How can a small protein cover a greasy surface whose edges are charged? Nonpolar side chains gain from being buried, while charged ones need water or a partner, and this site mixes both across helices, strands and loops. The target is a HicB-like antitoxin domain-containing protein from Campylobacterales, and the binder is a helical miniprotein of 83 residues.

Target sequence: MKKNLDYYMNLDYEIIVKKVKPEDGAGWFAYYKDFKGVMGDGESADEALQSAQEAFKAFVTVMLESKESIAEPNEADKSLRINISMPERLVKKIDDFIAPLHLTRSAFLQKVAMKEIGA

Starting binder: MSEEEKKELKEKVLKILDKFAQNLRNPLKLRQAIKQFKKELSKEEIKLAIELAKENGFSRENIYILAQGFFSNEEAVEILRKV

A model of the two together, with the target as the first chain:
């Protein structure tokens, strides 16, 4: 079976729920630790959590339709360390490209590889 | 729109994209930045920002995050389907 919406919605992602200080607008917000901008707001922790989960559902929907890879909660524990050699000027171009996006080299290379192989 | 007005708008939007990118690692600051952008940009300017983000190599994840900050979840999905 291909990994579908239900698969990702049932993974053990960490969701952070925080009460917002009055000077920052008060209320509550929640976000997915692994997807820094997938967040929700509410007047309670439960509302913020539910809002974040709805945002995540929409996020996964778009990523699956675009055939983009979606990081899973346990990927760090399953990572294989590899050594690669690349031309220095290519590494520089990569670093310049990903710097405004705040991506690591590893995250960028994984994303490009997954897109190219159709996973 | 004149070429000069188009260039000024593009420069404005690119500066906002820079501020967006600088805050991607801090959810609270990102939330605050999006609220400020809503005061500074029209919905049409946000749509231009999404197009420029694609042209400037933002990941689809980050483009979605940008869109979701200003549109409903359903609208953001629709926008991403066209980009």
């Amino acid at each position: 079976m291909k990994k579908n919406l239900d698969y990702y919605m049932n993974l053990d992602y960490e969701i952070i729920v925080k009460k917002v200080k009055p000077e920052d607008g008060a209320g509550w917000f929640a976000y997915y630790k692994d997807f820094k901008g997938v967040m929700g707001d509410g007047e309670s922790a439960d509302e913020a959590l539910q809002s974040a989960q709805e945002a995540f559902k929409a996020f996964v929907t778009v990523m699956l339709e675009s055939k983009e890879s979606i990081a899973e909660p346990n990927e760090a524990d399953k990572s294989l360390r590899i050594n690669i050699s690349m031309p220095e000027r290519l590494v520089k171009k990569i670093d310049d490209f990903i710097a405004p996006l705040h991506l690591t080299r590893s995250a960028f290379l994984q994303k490009v590889a997954m897109k190219e192989i159709g996973a | 729109m004149s070429e000069e007005e188009k260039k000024e708008l593009k420069e404005k939007v690119l500066k906002i994209l820079d501020k967006f990118a600088q805050n991607l690692r801090n959810p609270l600051k990102l939330r605050q930045a999006i609220k400020q952008f809503k005061k500074e940009l029209s919905k049409e300017e946000i749509k231009l920002a999404i197009e420029l983000a694609k042209e400037n190599g933002f990941s689809r994840e980050n483009i979605y995050i940008l869109a979701q900050g200003f549109f409903s979840n359903e609208e953001a999905v629709e926008i991403l389907r066209k980009v």

All structures and binding effects described here come from prediction, not laboratory measurement. Each candidate is built on and compared with the template, the best design so far.

## Candidate 1

The binder's Pro27 and Leu28, in helix 2, rest on the target's Tyr31 and Phe29, while its Val77, in helix 5, meets the target's Ala58 and Val62. What does P27I/L28I/V77L do to binding?

Predicted strength falls sharply. No reliable pose emerges, so the cause is unclear, but keeping side chains nonpolar is evidently not enough.

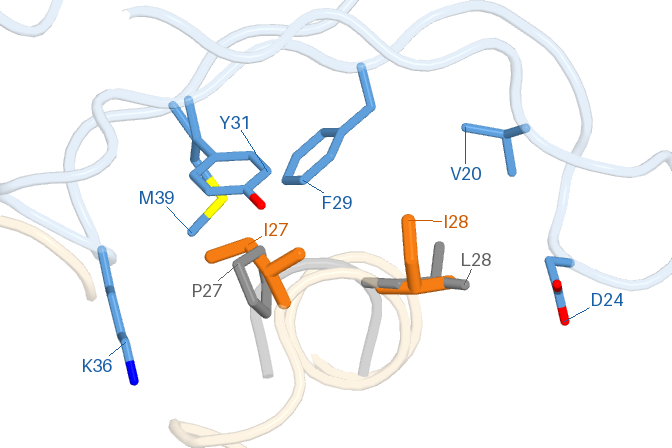
P27I/L28I near the target's Phe29 and Tyr31, with old side chains gray, new ones orange and target residues blue. Throughout, dashed lines are the polar contacts of just the one model drawn; the text counts only contacts that most of the models share.

## Candidate 2

The binder's Leu30, Phe58 and Asn73 touch the target's Met39, Leu101 and Ala58, respectively. Would ordering L30M/F58V/N73D give a better binder?

No, a worse one is expected. The complex is again uncertain, and the loss cannot be assigned to one substitution.

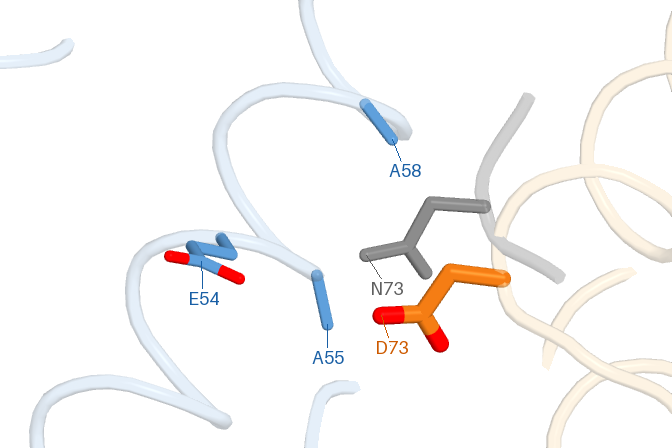
N73D beside the target's Glu54, Ala55 and Ala58.

## Candidate 3

The binder's Asp18 has no steady contact, whereas its Tyr64, in helix 4, lies against the target's Ala58, Phe59 and Val62. Is D18N/Y64F worse than the template?

No, it is predicted to be better, and becomes the template. Phe64 keeps those partners and Asn18 has none. A ring without a hydroxyl may suit this nonpolar patch better, though neither change is tested alone.

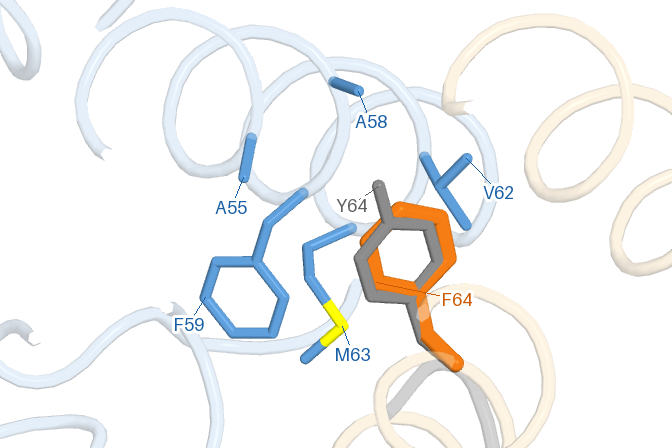
Y64F against the target's Ala58, Phe59 and Val62.

## Candidate 4

The binder's Pro27 touches the target's Tyr31 and Lys36, its Gln32 grazes Asp24, and its Arg60 lies along Ser66 and Glu68, hydrogen bonding to the serine. How does P27E/Q32H/R60N affect binding?

Computed strength drops steeply. Glu27 forms a salt bridge with the target's Lys18, His32 hydrogen bonds to the Asp24 backbone, and Asn60 to Ser66 and Glu68. However, the binder's Phe64 and Gln68 lose contacts with the target's helix, perhaps outweighing those gains.

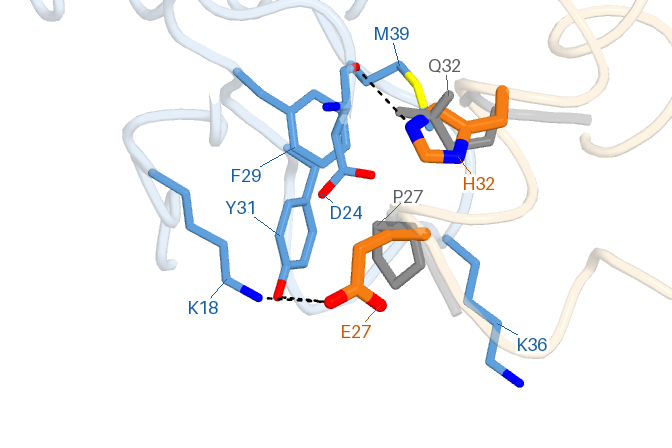
P27E/Q32H near the target's Lys18, Asp24 and Tyr31.

## Candidate 5

Beside the binder's Arg60 in helix 4, Glu61 presses on the target's Phe59. Is R60V/E61G worth ordering?

Yes, it should bind better, and it becomes the template. Val60 still meets the target's Ser66 and Glu68, without the hydrogen bond, while Gly61 only brushes Phe59 and Met63. Shorter side chains may let the helix settle, but their separate effects are unknown.

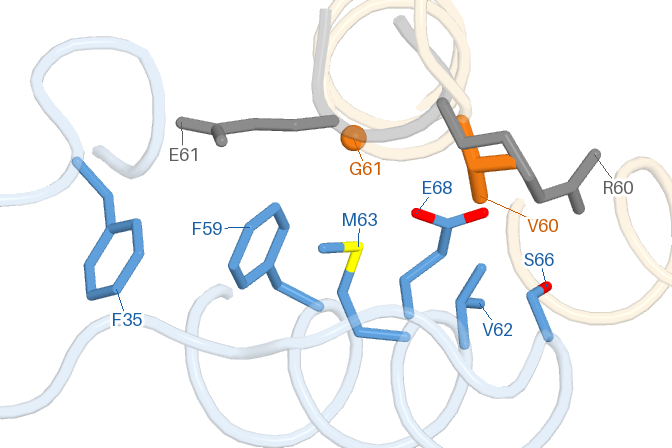
R60V/E61G near the target's Phe59, Met63, Ser66 and Glu68.

## Candidate 6

The binder's Gln68 hydrogen bonds to the backbone of the target's Ala55, while Leu28 and Val77 retain their nonpolar partners. Does L28F/Q68E/V77S bind less well than the template?

Yes, far less well in the prediction. Phe28 touches the target's Asp24 and Phe29, but Glu68 loses the hydrogen bond and Ser77 scarcely reaches Ala58 or Val62. Either loss could matter: a charged glutamate cannot donate a hydrogen bond as glutamine does, and serine offers little nonpolar surface.

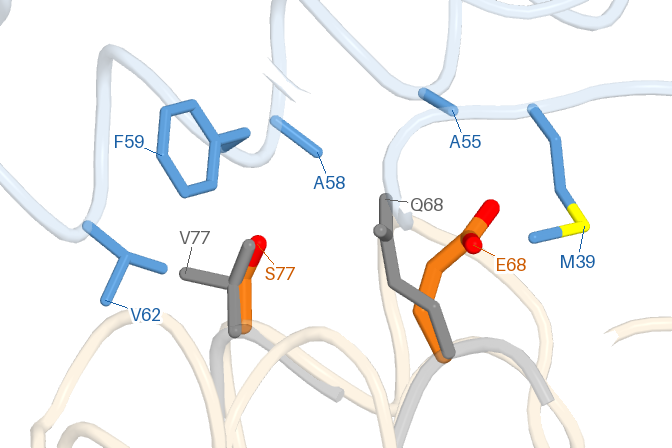
Q68E/V77S facing the target's Ala55, Ala58 and Val62.

## Candidate 7

The binder's Leu30 sits on the target's Met39, and its Phe64 covers Ala58, Phe59 and Val62. What is the impact of L30Q/F64Y?

Modelled binding weakens greatly. Gln30 brings a polar amide to the target's Met39. Tyr64 leaves Val62 and hydrogen bonds to the Ala55 backbone, which the binder's Gln68 releases, suggesting that the two compete.

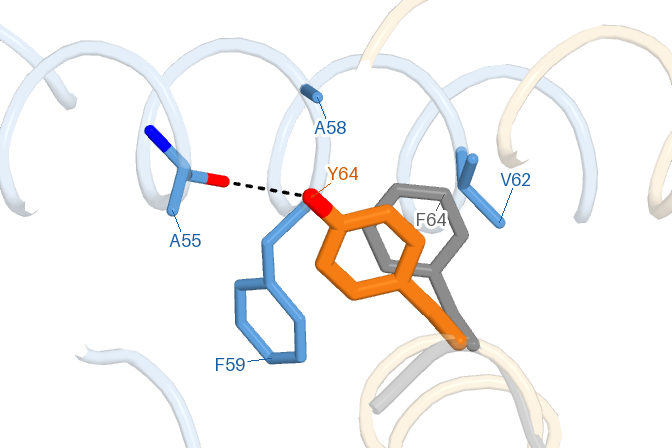
F64Y beside the target's Ala55, Ala58 and Phe59.

## Candidate 8

In helix 5, the binder's Asn73 and Val77 both touch the target's Ala58, with Val77 also on Val62. Would N73K/V77R be a better binder to order?

No, it is expected to be much worse. Lys73 reaches the target's Glu54 and Arg77 forms a salt bridge with Glu65, but the binder's Gln68 loses its hydrogen bond and Leu80 leaves the target's Val62. Long charged side chains may disturb the close fit.

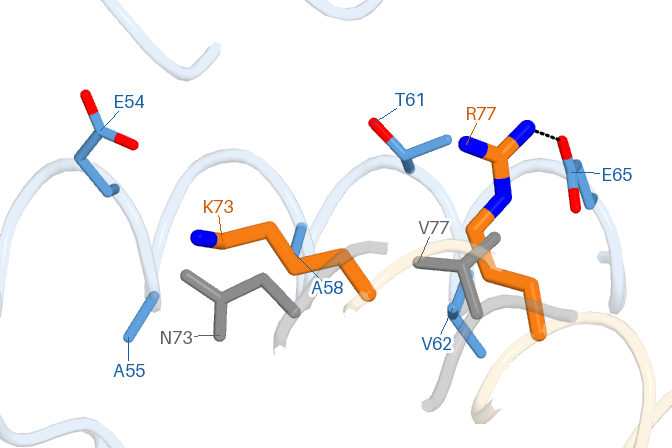
N73K/V77R near the target's Glu54, Val62 and Glu65.

## Candidate 9

The binder's Phe64 still spans the target's Ala58, Phe59 and Val62. Is F64S worse at binding?

No, it is predicted to bind better, and is carried forward. Ser64 touches only the target's Val62, and the binder's Gln68 and Val77 also lose some packing. The contacts do not explain the gain; possibly the ring is too bulky.

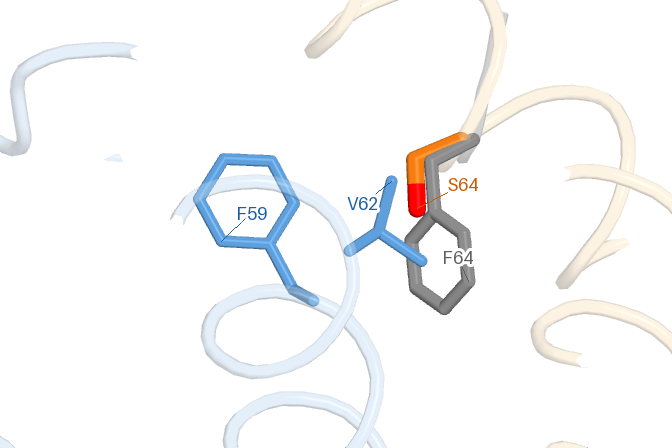
F64S near the target's Phe59 and Val62, with the old binder overlaid on the new pose.

## Candidate 10

The binder's Arg31 lies on the target's Phe29 and Met39 and forms a salt bridge with Asp41, while its Arg81 pairs with Glu65. How does binding respond to R31E/R81Y?

Its predicted strength plunges, with no dependable pose. Removing positive charge opposite both acidic residues is a plausible cause.

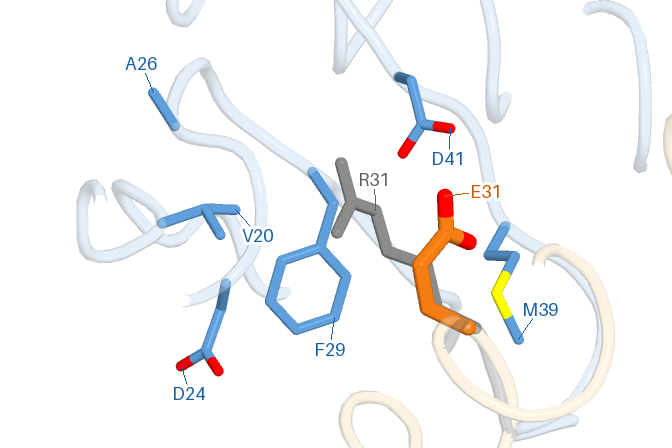
R31E near the target's Phe29, Met39 and Asp41, with the variant overlaid on the earlier pose.

## Candidate 11

The binder's Leu80, in helix 5, rests on the target's Val62. Would ordering L80D be an improvement?

No, a far worse binder is predicted. Asp80 still touches the target's Val62, and pressing a carboxylate against hydrocarbon probably costs hydration with little in return.

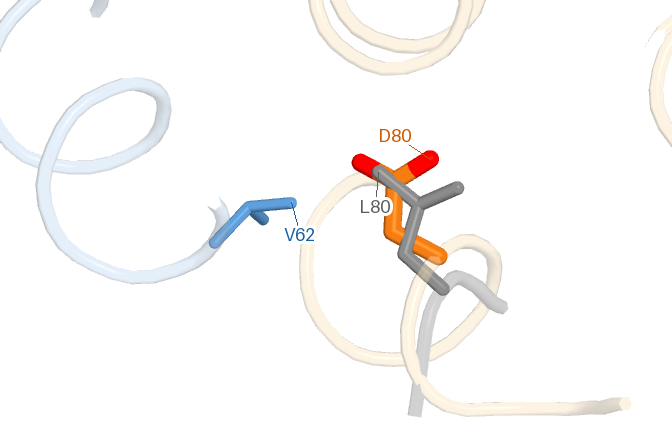
L80D against the target's Val62.

## Candidate 12

The binder's Ser59 sits in a loop without a lasting target contact. Is S59T worse than the template?

No, the two are computed to be about equivalent, so the template stays. Thr59 also finds no partner, which probably explains the tolerance.

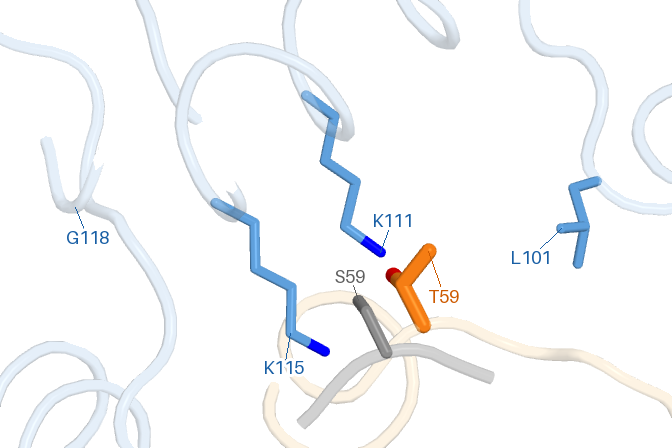
S59T with the target's Leu101, Lys111, Lys115 and Gly118.

## Candidate 13

The binder's Leu80 remains on the target's Val62. What effect does L80Y have?

Predicted binding decreases markedly, although Tyr80 keeps that contact and hydrogen bonds to the target's Ser66. Taken with the aspartate result, this suggests a preference for a moderately sized nonpolar side chain.

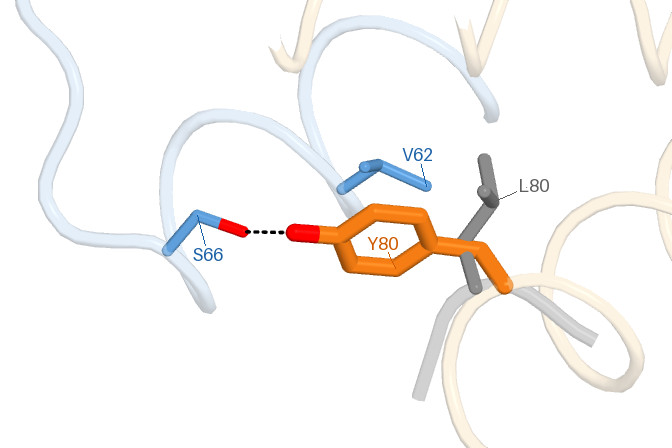
L80Y beside the target's Val62 and Ser66.

## Candidate 14

The binder's Leu28 now only grazes the target's Phe29, its Asn56 has no steady partner, and its Ser64 touches Val62. Would L28E/N56R/S64M give a better binder?

Yes, according to the prediction, and it becomes the template. Glu28 forms a salt bridge with the target's Lys18, Met64 covers Ala58, Phe59 and Val62, and Arg56 stays unengaged. The binder's Lys35 gains a hydrogen bond to the target's Asp24 backbone, while Arg31 loses Met39 and Asp41. Flexible methionine may fill the patch without a ring's bulk, but the credit cannot be divided.

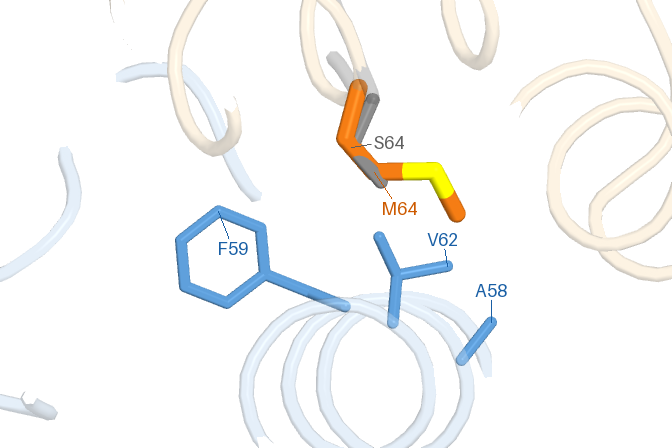
S64M against the target's Ala58, Phe59 and Val62.

## Candidate 15

The binder's Arg25, in a loop, skims the target's Lys36, and Met64 occupies the nonpolar patch. Is R25D/M64F the weaker binder?

Yes, it is modelled as worse. Asp25 remains peripheral and Phe64 keeps methionine's partners, but the binder's Ile65 loses the target's Phe59. The rigid ring may displace its neighbour.

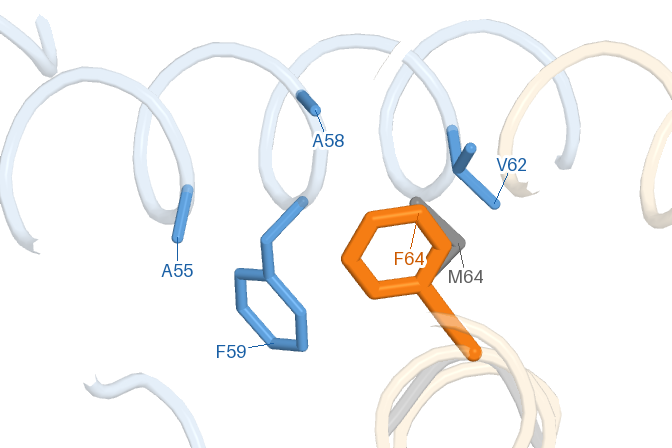
M64F beside the target's Ala58, Phe59 and Val62.

## Candidate 16

The binder's Arg25 has only that glancing contact with the target's Lys36. What does R25D do alone?

Predicted binding is essentially unaffected, and the template is kept. Asp25 hardly meets the lysine either, which points to M64F as the cause of the previous loss.

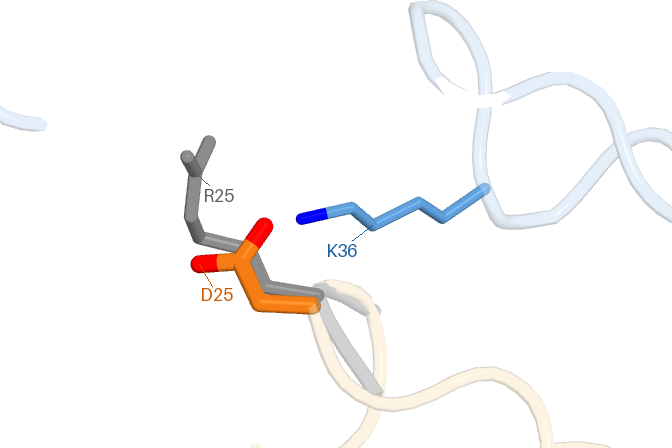
R25D near the target's Lys36, with the old binder overlaid on the new pose.

## Candidate 17

The binder's Pro27 nestles against the target's Phe29, Tyr31 and Lys36, and its Ile65 against Gly37 and Phe59. Is P27R/I65T a better choice to order?

No, it is expected to be far worse. Arg27 adds hydrogen bonds to the target's backbone at Tyr32 and Lys33, but Thr65 loses Phe59, and the binder's Arg31 and Lys35 let go of the target's Val20 and Asp24. Lost packing may outweigh the new bonds.

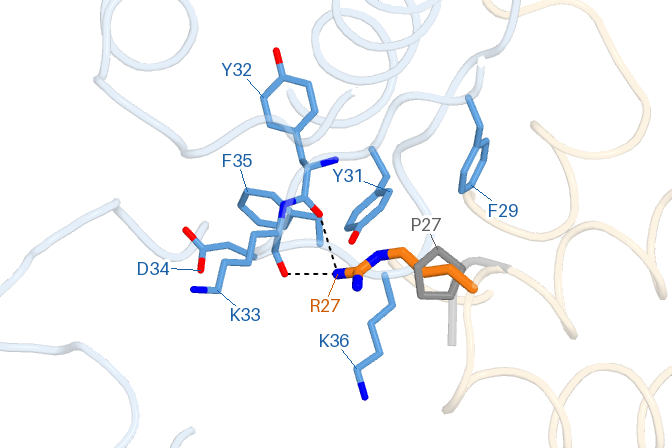
P27R near the target's Tyr31, Tyr32, Lys33 and Lys36.

## Candidate 18

The binder's Gly61 lightly touches the target's Phe59 and Met63, and Met64 covers Ala58, Phe59 and Val62. Is G61E/M64F worse than the template?

Yes, much worse by prediction. Glu61 presses on the target's Phe59 and Met63, Phe64 keeps the patch, and the binder's Ile65 again loses Phe59. Enlarging both residues may crowd this spot.

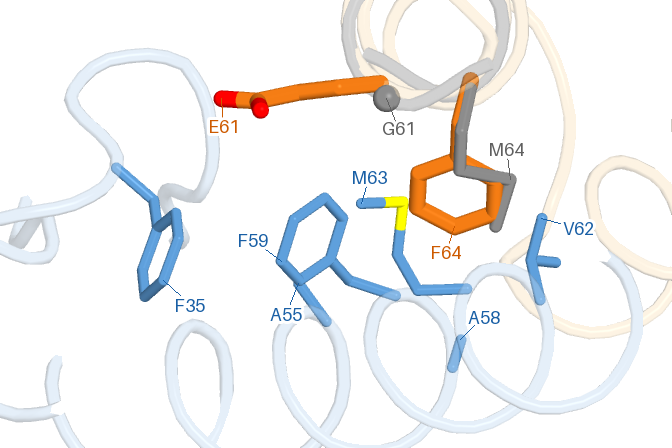
G61E/M64F around the target's Phe59, Val62 and Met63.

## Candidate 19

The binder's Arg56 has no steady contact, its Gly61 brushes the target's Phe59 and Met63, and its Leu80 meets Val62. How does R56L/G61E/L80M change binding?

Computed strength stays about the same, so the template stands. Leu56 is unengaged, Glu61 rests on the target's Phe59 and Met63, and Met80 keeps Val62. Unless effects cancel, glutamate is tolerated alongside Met64, and methionine can replace Leu80.

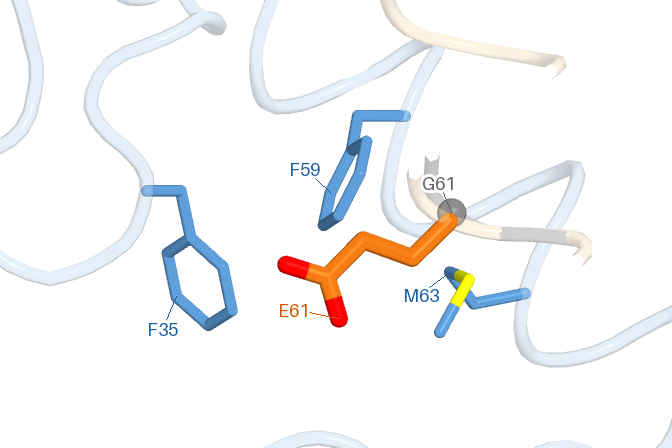
G61E beside the target's Phe59 and Met63.

## What this target wants

The best design is candidate 14, carrying D18N/L28E/N56R/R60V/E61G/Y64M relative to the start. It is predicted to bind far better than the starting binder, with a confidently modelled interface.

Final binder: MSEEEKKELKEKVLKILNKFAQNLRNPEKLRQAIKQFKKELSKEEIKLAIELAKERGFSVGNIMILAQGFFSNEEAVEILRKV

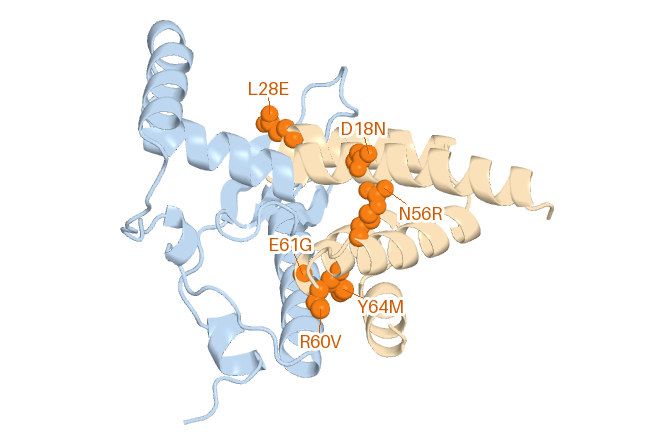
The final complex, with the target pale blue, the binder pale orange and changed side chains as orange spheres.

The predictions favor nonpolar cover for the target's Ala58, Phe59 and Val62, supplied by the binder's Met64, Ile65, Val77 and Leu80. The clearest evidence is at binder position 64, where methionine and serine each beat phenylalanine, and position 80, where leucine far outperforms aspartate or tyrosine.

Other preferences rest on grouped substitutions or modelled contacts. The binder's Pro27, Leu30 and Arg31 cover the target's strands, and its Val60 meets Ser66 and Glu68. Around these, its Gln68 and Lys35 hydrogen bond to the target's backbone at Ala55 and Asp24, while Glu28 and Arg81 pair with the target's Lys18 and Glu65.

The predictions argue against an aromatic ring at binder position 64, a charge or ring at 80, and trading close packing for extra polar bonds.